The target is the bacterial cell division protein ZapA.

Target sequence: MSMSKSNYESPSTPTIRVEIYNQTYNIRSDGDSEYVTSLAEFVDSRMREISGSTLTVDSLKVAILAALHIADELHRLKRLHEQTDQQLASRSGECAEMLDRLLRSRPSPEKSNAGANNSIAFT

Starting binder sequence: ETDSKQALRAASNKDLETIKGMFLTLSALYNKFASNYPDGSRASKFFKGMGKDNMGMADFTQEVLDANAAAAS

Co-folded model of the target and the binder:
Amino acid sequence: MSMSKSNYESPSTPTIRVEIYNQTYNIRSDGDSEYVTSLAEFVDSRMREISGSTLTVDSLKVAILAALHIADELHRLKRLHEQTDQQLASRSGECAEMLDRLLRSRPSPEKSNAGANNSIAFT
Amino acid sequence: ETDSKQALRAASNKDLETIKGMFLTLSALYNKFASNYPDGSRASKFFKGMGKDNMGMADFTQEVLDANAAAAS
């Protein structure tokens, strides 16, 4: 179920209460309060890791560092996805080249050449 | 498609083993790529179909290898 729910003009969107870095926030939920809670827990965990590894107790600075870390994780995941795309393209190209080689090296049943070898249908 | 199968029937056993591995690798990659999309989506069905097609070519390649082995015995 990847279809996003329609965001009609709802009369009210329920809010949920979450705690992030010792502060309570009321956050709008689009009907998935468990997801919003998991996001809050993730952000809280990152902020506590950063505060434990730095000398600062400035909560705004900790929040900015957590956002940078999350942005870094996002970019790393995007890079991994791109690498999967590249691997697929590379392996598909190798298979096509092998097929083309095999087509060129089979005995020709007629004396016609196989001059269309540079355009090979992929599987 | 048909030309590819004819080429496989004429290929050496060494080349058959090599390209069978390529078909299996592509089948696995397409199935992995399909998992990035919701089950039943148009994209998921498309990539699963590509995985099935490459598995079919791997199976055909194995049939040729088996036939060659039977003829040698």
């Amino acid at each position: 179920m990847s279809m996003s729910k329609s965001n009609y003009e709802s009369p009210s969107t329920p809010t949920i209460r979450v705690e992030i870095y010792n502060q309570t926030y009321n956050i709008r939920s689009d009907g998935d309060s468990e997801y919003v809670t998991s996001l809050a827990e993730f952000v809280d965990s990152r902020m506590r890791e950063i505060s434990g590894s730095t000398l600062t107790v400035d909560s705004l600075k900790v929040a900015i560092l957590a956002a940078l870390h999350i942005a870094d994780e996002l970019h790393r995941l995007k890079r991994l996805h791109e690498q999967t795309d590249q691997q697929l393209a590379s392996r598909s190209g190798e298979c096509a080249e092998m097929l083309d080689r095999l087509l060129r090296s089979r005995p020709s049943p007629e004396k016609s050449n196989a001059g269309a070898n540079n355009s090979i249908a992929f599987t | 498609e048909t030309d590819s199968k004819q080429a496989l029937r004429a290929a050496s056993n060494k080349d058959l083993e090599t390209i069978k591995g390529m078909f299996l690798t592509l089948s696995a990659l397409y199935n992995k790529f399909a998992s990035n999309y919701p089950d039943g989506s148009r994209a998921s069905k498309f990539f699963k179909g590509m995985g099935k097609d490459n598995m079919g070519m791997a199976d055909f390649t194995q049939e040729v290898l088996d036939a060659n082995a039977a003829a040698a015995s």

Every structure and outcome described here comes from a computer prediction, not a measurement.

## Trial 1

With the starting binder as the parent sequence, what does p.Thr18Phe do in its second helix?

It is predicted to be very harmful and is not kept. Binder Thr18 rests against target Met98, whereas the phenylalanine variant cannot be placed on ZapA with confidence. Aromatic rings often pair well with methionine, but this one may be too large for the space available.

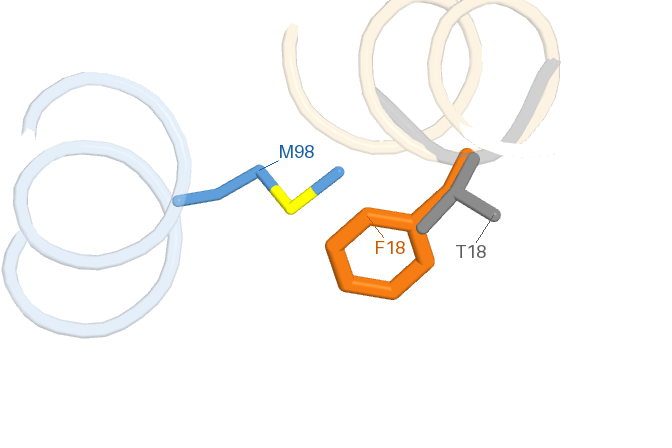
The p.Thr18Phe variant is laid onto the parent's pose, with the old side chain in gray, the new one in orange and target Met98 in blue. Throughout, dashed lines are the polar contacts of just the one model drawn; the description keeps to bonds found in a majority of the models.

## Trial 2

How does the binder respond to p.Met50Leu in its third helix?

The mutation is predicted to be neutral, and the parent sequence stands. Neither methionine nor leucine makes a lasting contact with the target here. Both are hydrophobic and similar in size, so leucine can probably fill whatever role methionine has within the binder.

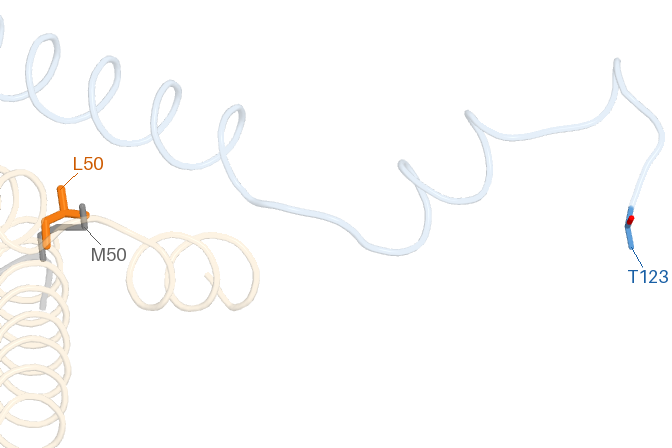
The binder mutation p.Met50Leu is shown with target Thr123.

## Trial 3

What follows from p.Met57Gln, also in the binder's third helix?

The variant is a far poorer predicted binder, so methionine stays. Binder Met57 has no consistent contact with ZapA, yet with glutamine no reliable arrangement of the complex emerges. The contacts do not explain this. One possibility is that the polar amide disturbs hydrophobic packing that holds the binder's helices in position.

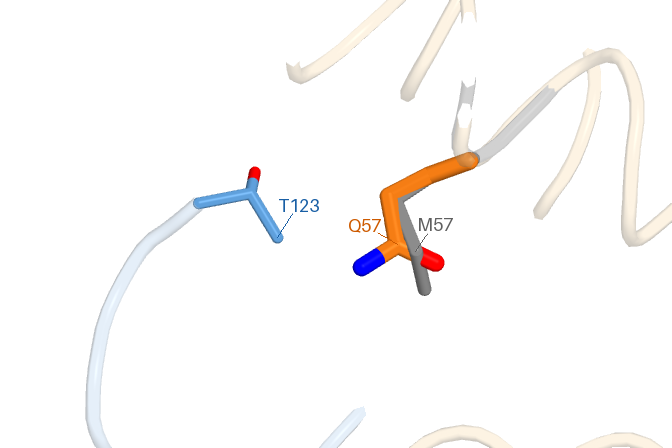
The p.Met57Gln variant is superimposed on the parent's pose, with target Thr123 drawn.

## Trial 4

What happens when p.Phe33Lys trades an aromatic ring for a positive charge in the binder's second helix?

This is predicted to stabilize the complex, and the variant becomes the parent sequence. Binder Phe33 lies against target Thr84 and Asp85. Lysine instead forms a salt bridge with target Asp85, hydrogen bonds to target His81 and leans on target Leu88.

The gain plausibly comes from a better chemical match. A phenyl ring offers little to a carboxylate, while lysine brings an opposite charge at its tip and a hydrocarbon stem that can still cover a leucine.

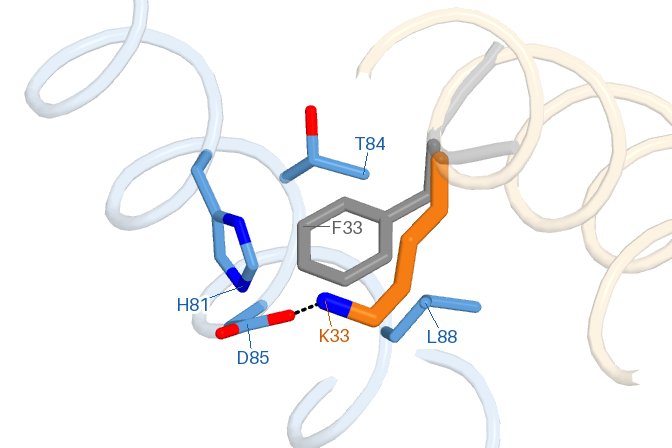
For p.Phe33Lys, the previous binder is laid onto the new pose beside target His81, Thr84, Asp85 and Leu88.

## Trial 5

How does p.Ile19Tyr, in the binder's second helix, affect the complex?

A strongly deleterious effect is predicted, and the mutation is dropped. Binder Ile19 nestles against target Met98 and Leu99, but with tyrosine the binder's placement becomes uncertain. This hydrophobic patch probably suits a compact aliphatic side chain better than a long ring ending in a hydroxyl group.

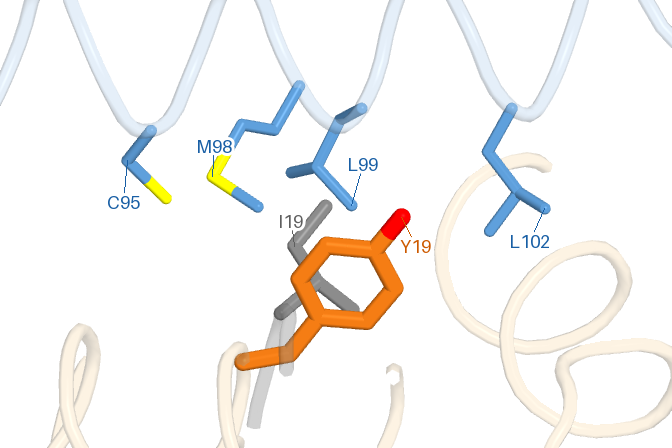
The binder mutation p.Ile19Tyr appears with target Cys95, Met98, Leu99 and Leu102.

## Trial 6

What comes of lengthening an acidic side chain in the binder's first helix with p.Asp3Glu?

The change is predicted to be harmless but brings no clear gain, so it is not carried forward. Binder Asp3 only grazes target Leu103 and Arg106, while glutamate forms a salt bridge with that arginine. Target Arg106 sits in a loop, where mobility and competition from water may leave an ion pair worth little.

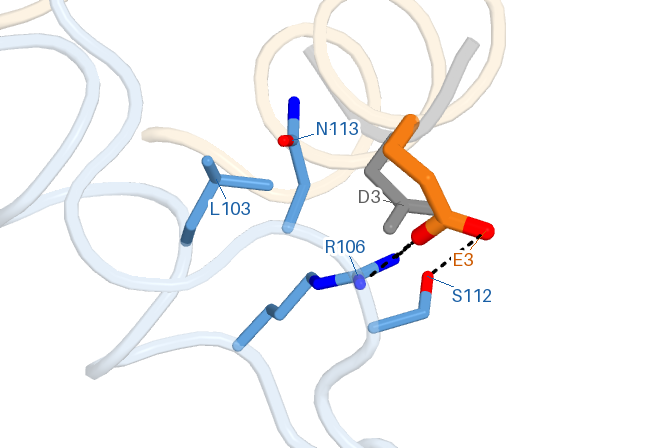
For p.Asp3Glu, the previous binder is laid onto the new pose, with target Leu103, Arg106, Ser112 and Asn113 drawn.

## Trial 7

What is the effect of p.Asn36Ala, at the end of the binder's second helix?

The variant is about as good a predicted binder as the parent sequence, which is retained. Binder Asn36 makes only glancing contact with target His81, and alanine does the same. Removing the amide at so little cost suggests that it contributes little to the interface.

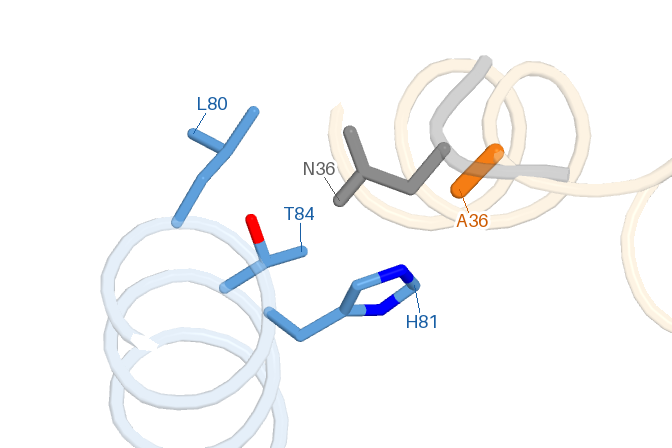
The binder mutation p.Asn36Ala is shown with target Leu80, His81 and Thr84.

## Trial 8

How does p.Asn36Leu fare at the same binder position?

It is predicted to be beneficial and joins p.Phe33Lys in the parent sequence. Where asparagine merely brushes target His81, leucine settles against target Leu77, Leu80 and His81. It seems to have the reach and shape to cover a hydrophobic patch that asparagine and alanine leave unused, extending the interface along the ZapA helix.

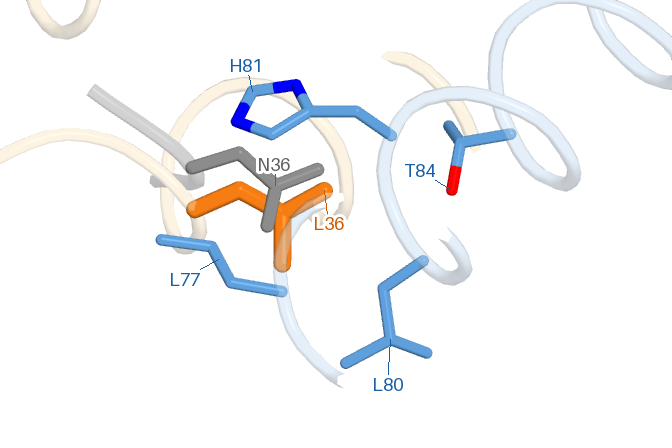
Target Leu77, Leu80, His81 and Thr84 are drawn around the binder mutation p.Asn36Leu.

## Trial 9

What happens when p.Leu36Ile replaces that binder leucine with its isomer?

The swap is predicted to destabilize the complex greatly, so leucine stays. Isoleucine keeps the contacts with target Leu80 and His81 but loses target Leu77, and binder Lys33 no longer rests against target His81. Isoleucine branches closer to the backbone than leucine does, which may limit its reach and shift its neighbors. Equal size and similar hydrophobicity do not ensure an equal fit.

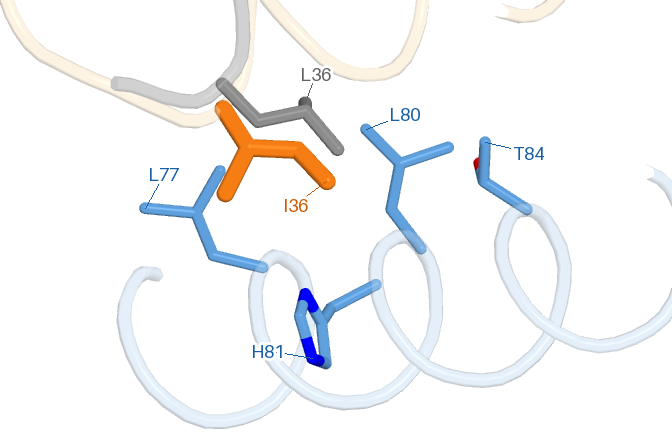
The binder mutation p.Leu36Ile appears with target Leu77, Leu80, His81 and Thr84.

## Trial 10

What does p.Asp15Ala do near the start of the binder's second helix?

It is predicted to be highly harmful and is set aside. Binder Asp15 lies against target Met98 and Leu102, and the alanine variant has no dependable placement on the target. Those hydrophobic partners do not explain a need for aspartate. Its charge might steady the start of the binder helix or complement nearby target Arg101, although both ideas are conjecture.

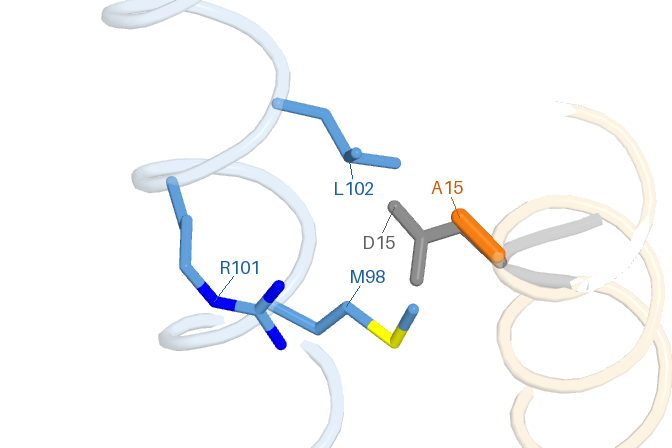
The p.Asp15Ala variant is overlaid on the parent's pose, with target Met98, Arg101 and Leu102 drawn.

## Trial 11

How does p.Tyr37His, in the loop after the binder's second helix, compare with the parent sequence?

It gives a poorer predicted binder and is not adopted. Histidine sits against target His81, as tyrosine does, but binder Lys33 loses its contact with target Leu88. The smaller, more polar ring may support this end of the interface less well, with effects felt a helical turn away.

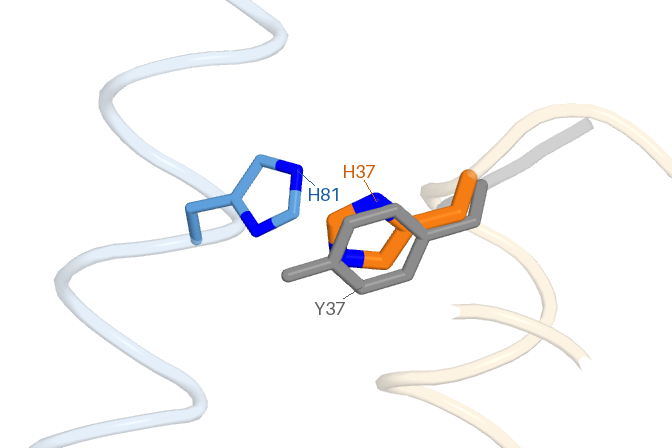
The binder mutation p.Tyr37His is shown beside target His81.

## Trial 12

What results from adding a negative charge to the binder's first helix with p.Ser4Glu?

The predicted effect is neutral, and serine remains. Binder Ser4 skims target Leu99 and Leu103. Glutamate makes fuller contact with target Leu99, and binder Met22 gains a contact with target Glu94. Any benefit from the extra packing may be offset by placing a charged group beside a hydrophobic surface, or this position may simply matter little.

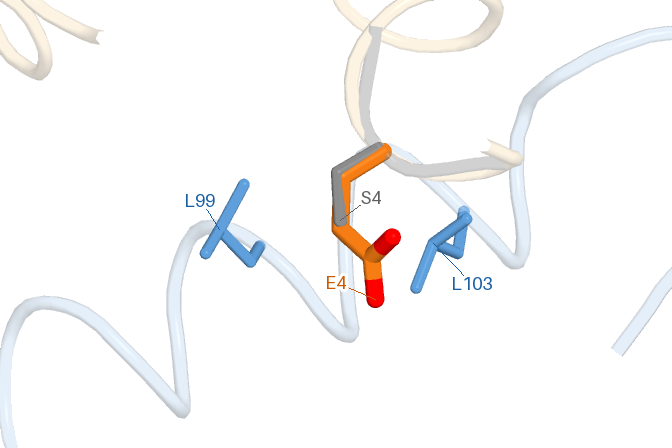
Target Leu99 and Leu103 are drawn with the binder mutation p.Ser4Glu.

## Trial 13

What happens when p.Leu36Tyr puts an aromatic ring at the end of the binder's second helix?

The mutation is predicted to be deleterious, leaving the parent sequence in place. Like leucine, tyrosine contacts target Leu77, Leu80 and His81, and it adds a hydrogen bond to target Thr84. However, binder Lys33 no longer lies against target Leu88. The bulkier ring may nudge the helices out of their preferred alignment, costing more than the hydrogen bond returns.

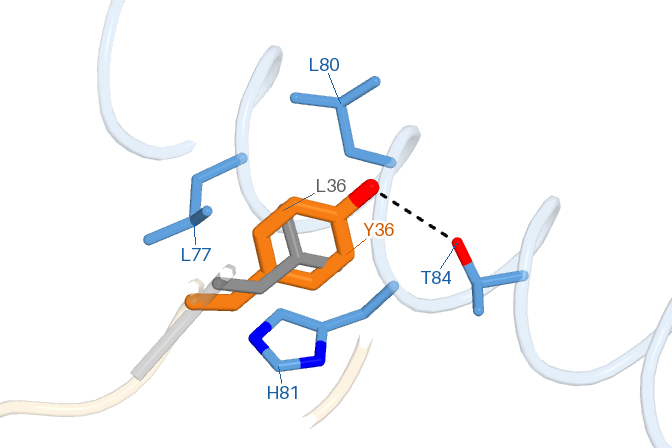
The binder mutation p.Leu36Tyr is shown with target Leu77, Leu80, His81 and Thr84.

## Trial 14

How does the binder respond when p.Ser4Ile adds a hydrophobic side chain to its first helix?

This is predicted to leave the stability of the complex about the same, and it is not kept. Isoleucine, like serine, scarcely reaches target Leu99 and Leu103, although binder Asp3 now rests against target Arg106. With glutamate also making little difference, binder position 4 appears too peripheral for its chemistry to count for much.

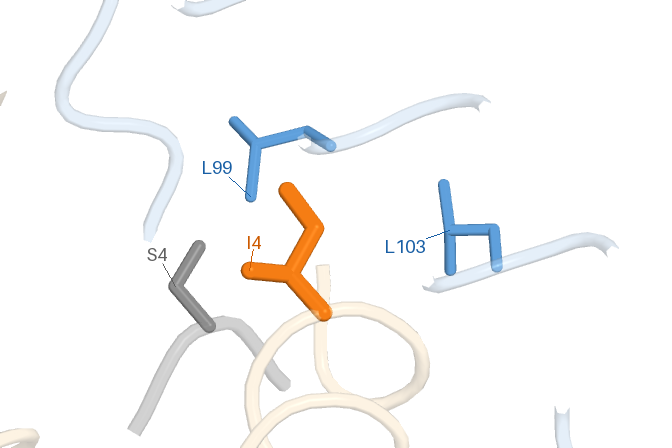
The binder mutation p.Ser4Ile appears with target Leu99 and Leu103.

## Trial 15

What is the effect of p.Thr18Ile in the binder's second helix?

It is predicted to be harmless, though no real advance, so threonine stays. Both side chains lie against target Met98, and both branch at the beta carbon. Together with the phenylalanine result, this suggests that modest size matters more at binder position 18 than the threonine hydroxyl does.

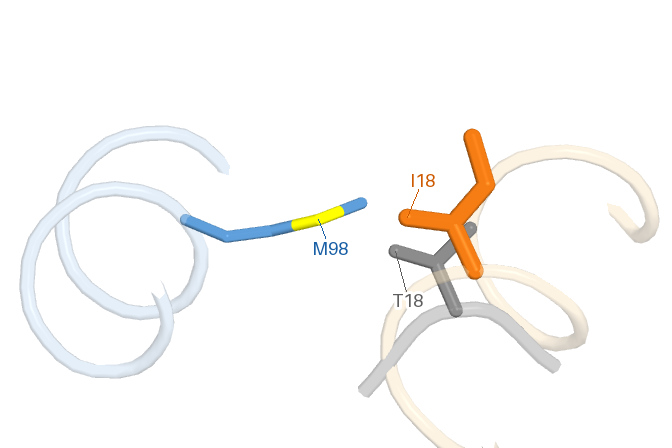
The binder mutation p.Thr18Ile is shown beside target Met98.

## Trial 16

What follows when p.Leu29Ala shortens a side chain in the binder's second helix?

The mutation is predicted to destabilize the complex and is discarded. Binder Leu29 spans target Gln87, Leu88 and Arg91, while alanine keeps only the first two. Arginine has a long hydrocarbon stem that can serve as a packing surface, and leucine's ability to cover it probably accounts for some of the difference.

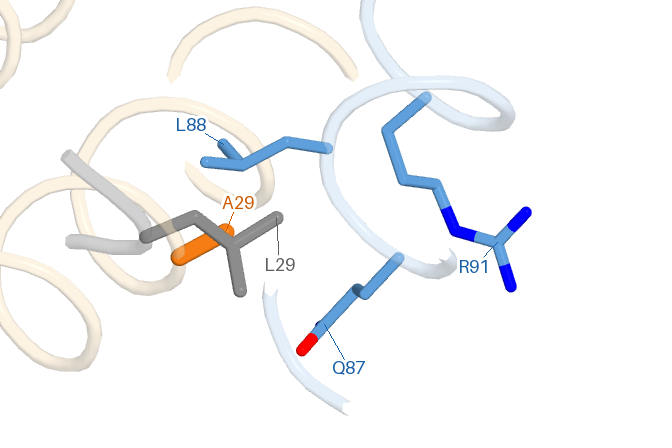
Target Gln87, Leu88 and Arg91 are drawn around the binder mutation p.Leu29Ala.

## Trial 17

How does p.Tyr37Asp fare in the loop following the binder's second helix?

It is predicted to be harmful, and tyrosine is retained. Binder Tyr37 lies against target His81, which aspartate hardly reaches, and binder Lys33 also stops packing against that histidine. New contacts appear between binder Asp3 and target Arg106 and between binder Lys32 and target Thr84. They apparently cannot make up for the loss of a broad ring against the histidine.

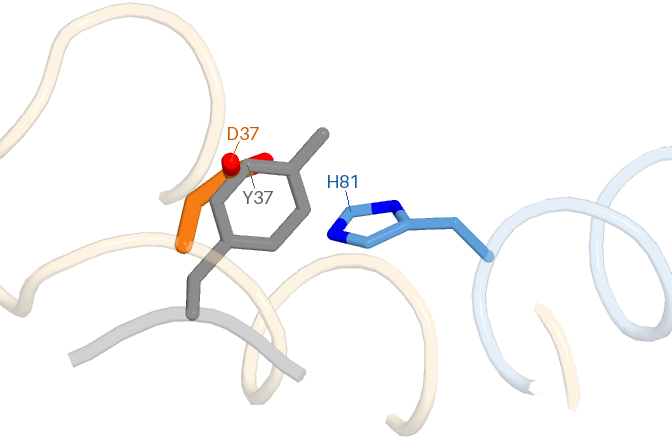
The binder mutation p.Tyr37Asp appears with target His81.

## Trial 18

What does p.Tyr37Thr, with its small uncharged side chain, do in that binder loop?

The result is a poorer predicted binder, so the parent sequence is unchanged. Threonine makes only marginal contact with target His81, and binder Lys33 again loses its packing there. Binder Lys32 gains a contact with target Thr84, and binder Leu36 gains a backbone hydrogen bond to target His81. Since histidine, aspartate and threonine all fall short, the likely common cause is the loss of tyrosine's large ring.

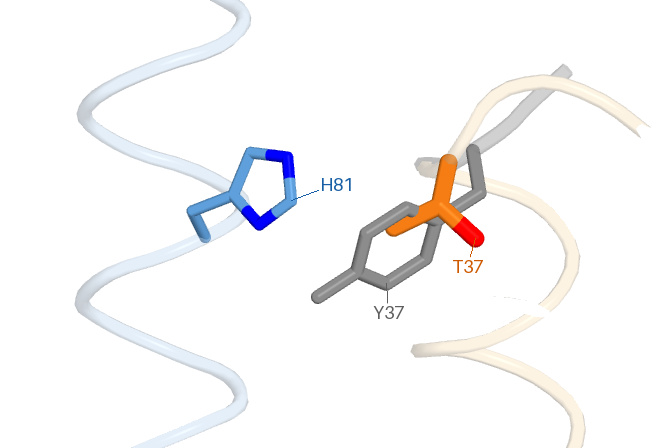
The binder mutation p.Tyr37Thr is shown with target His81.

## The final design

The best design overall carries p.Phe33Lys/p.Asn36Leu. It is a far better predicted binder than the starting sequence, and its interface is modelled with confidence.

Final binder sequence: ETDSKQALRAASNKDLETIKGMFLTLSALYNKKASLYPDGSRASKFFKGMGKDNMGMADFTQEVLDANAAAAS

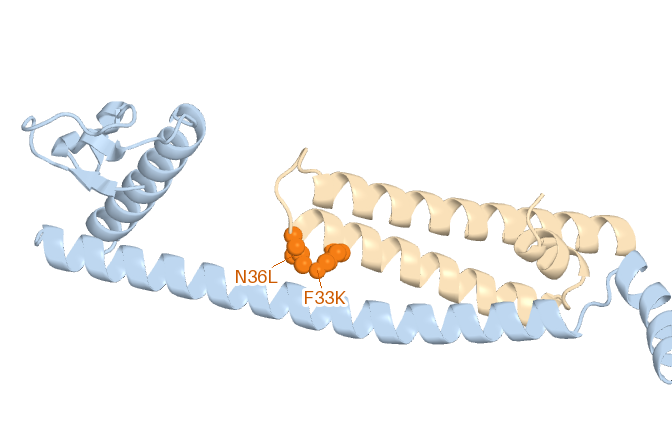
The whole final complex is shown with the target in pale blue, the binder in pale orange and the side chains changed by p.Phe33Lys/p.Asn36Leu as orange spheres.

## What ZapA wants from a binder

The predictions favor a binder helix that lays a mostly hydrophobic face along the target from Leu77 to Leu103. In the middle, binder Met22, Phe23, Thr25, Leu26 and Tyr30 together cover target Leu88, Arg91, Ser92, Cys95, Met98 and Leu99. Farther along, binder Ala7 and Ala11 meet target Leu102, and Ala7 also reaches target Leu103. None of these binder positions is varied here, so their preferences remain open.

Around target Met98, the favored binder residues are aspartate at 15, a compact threonine or isoleucine at 18 and isoleucine at 19. Binder position 29 does better with leucine, which reaches target Arg91, than with alanine. Around target His81, the predictions favor binder Lys33 to pair with target Asp85, binder Leu36 to cover target Leu77 and Leu80, and binder Tyr37 to rest against the histidine itself.

In the binder, the predictions argue against large rings at 18 and 19, alanine at 15, isoleucine or tyrosine in place of Leu36, and smaller polar residues at 37. They also disfavor glutamine in place of Met57, even though that methionine has no steady partner on the target. Binder positions 3, 4 and 50 tolerate the mutations tried without gaining from them, even when a new salt bridge or contact appears.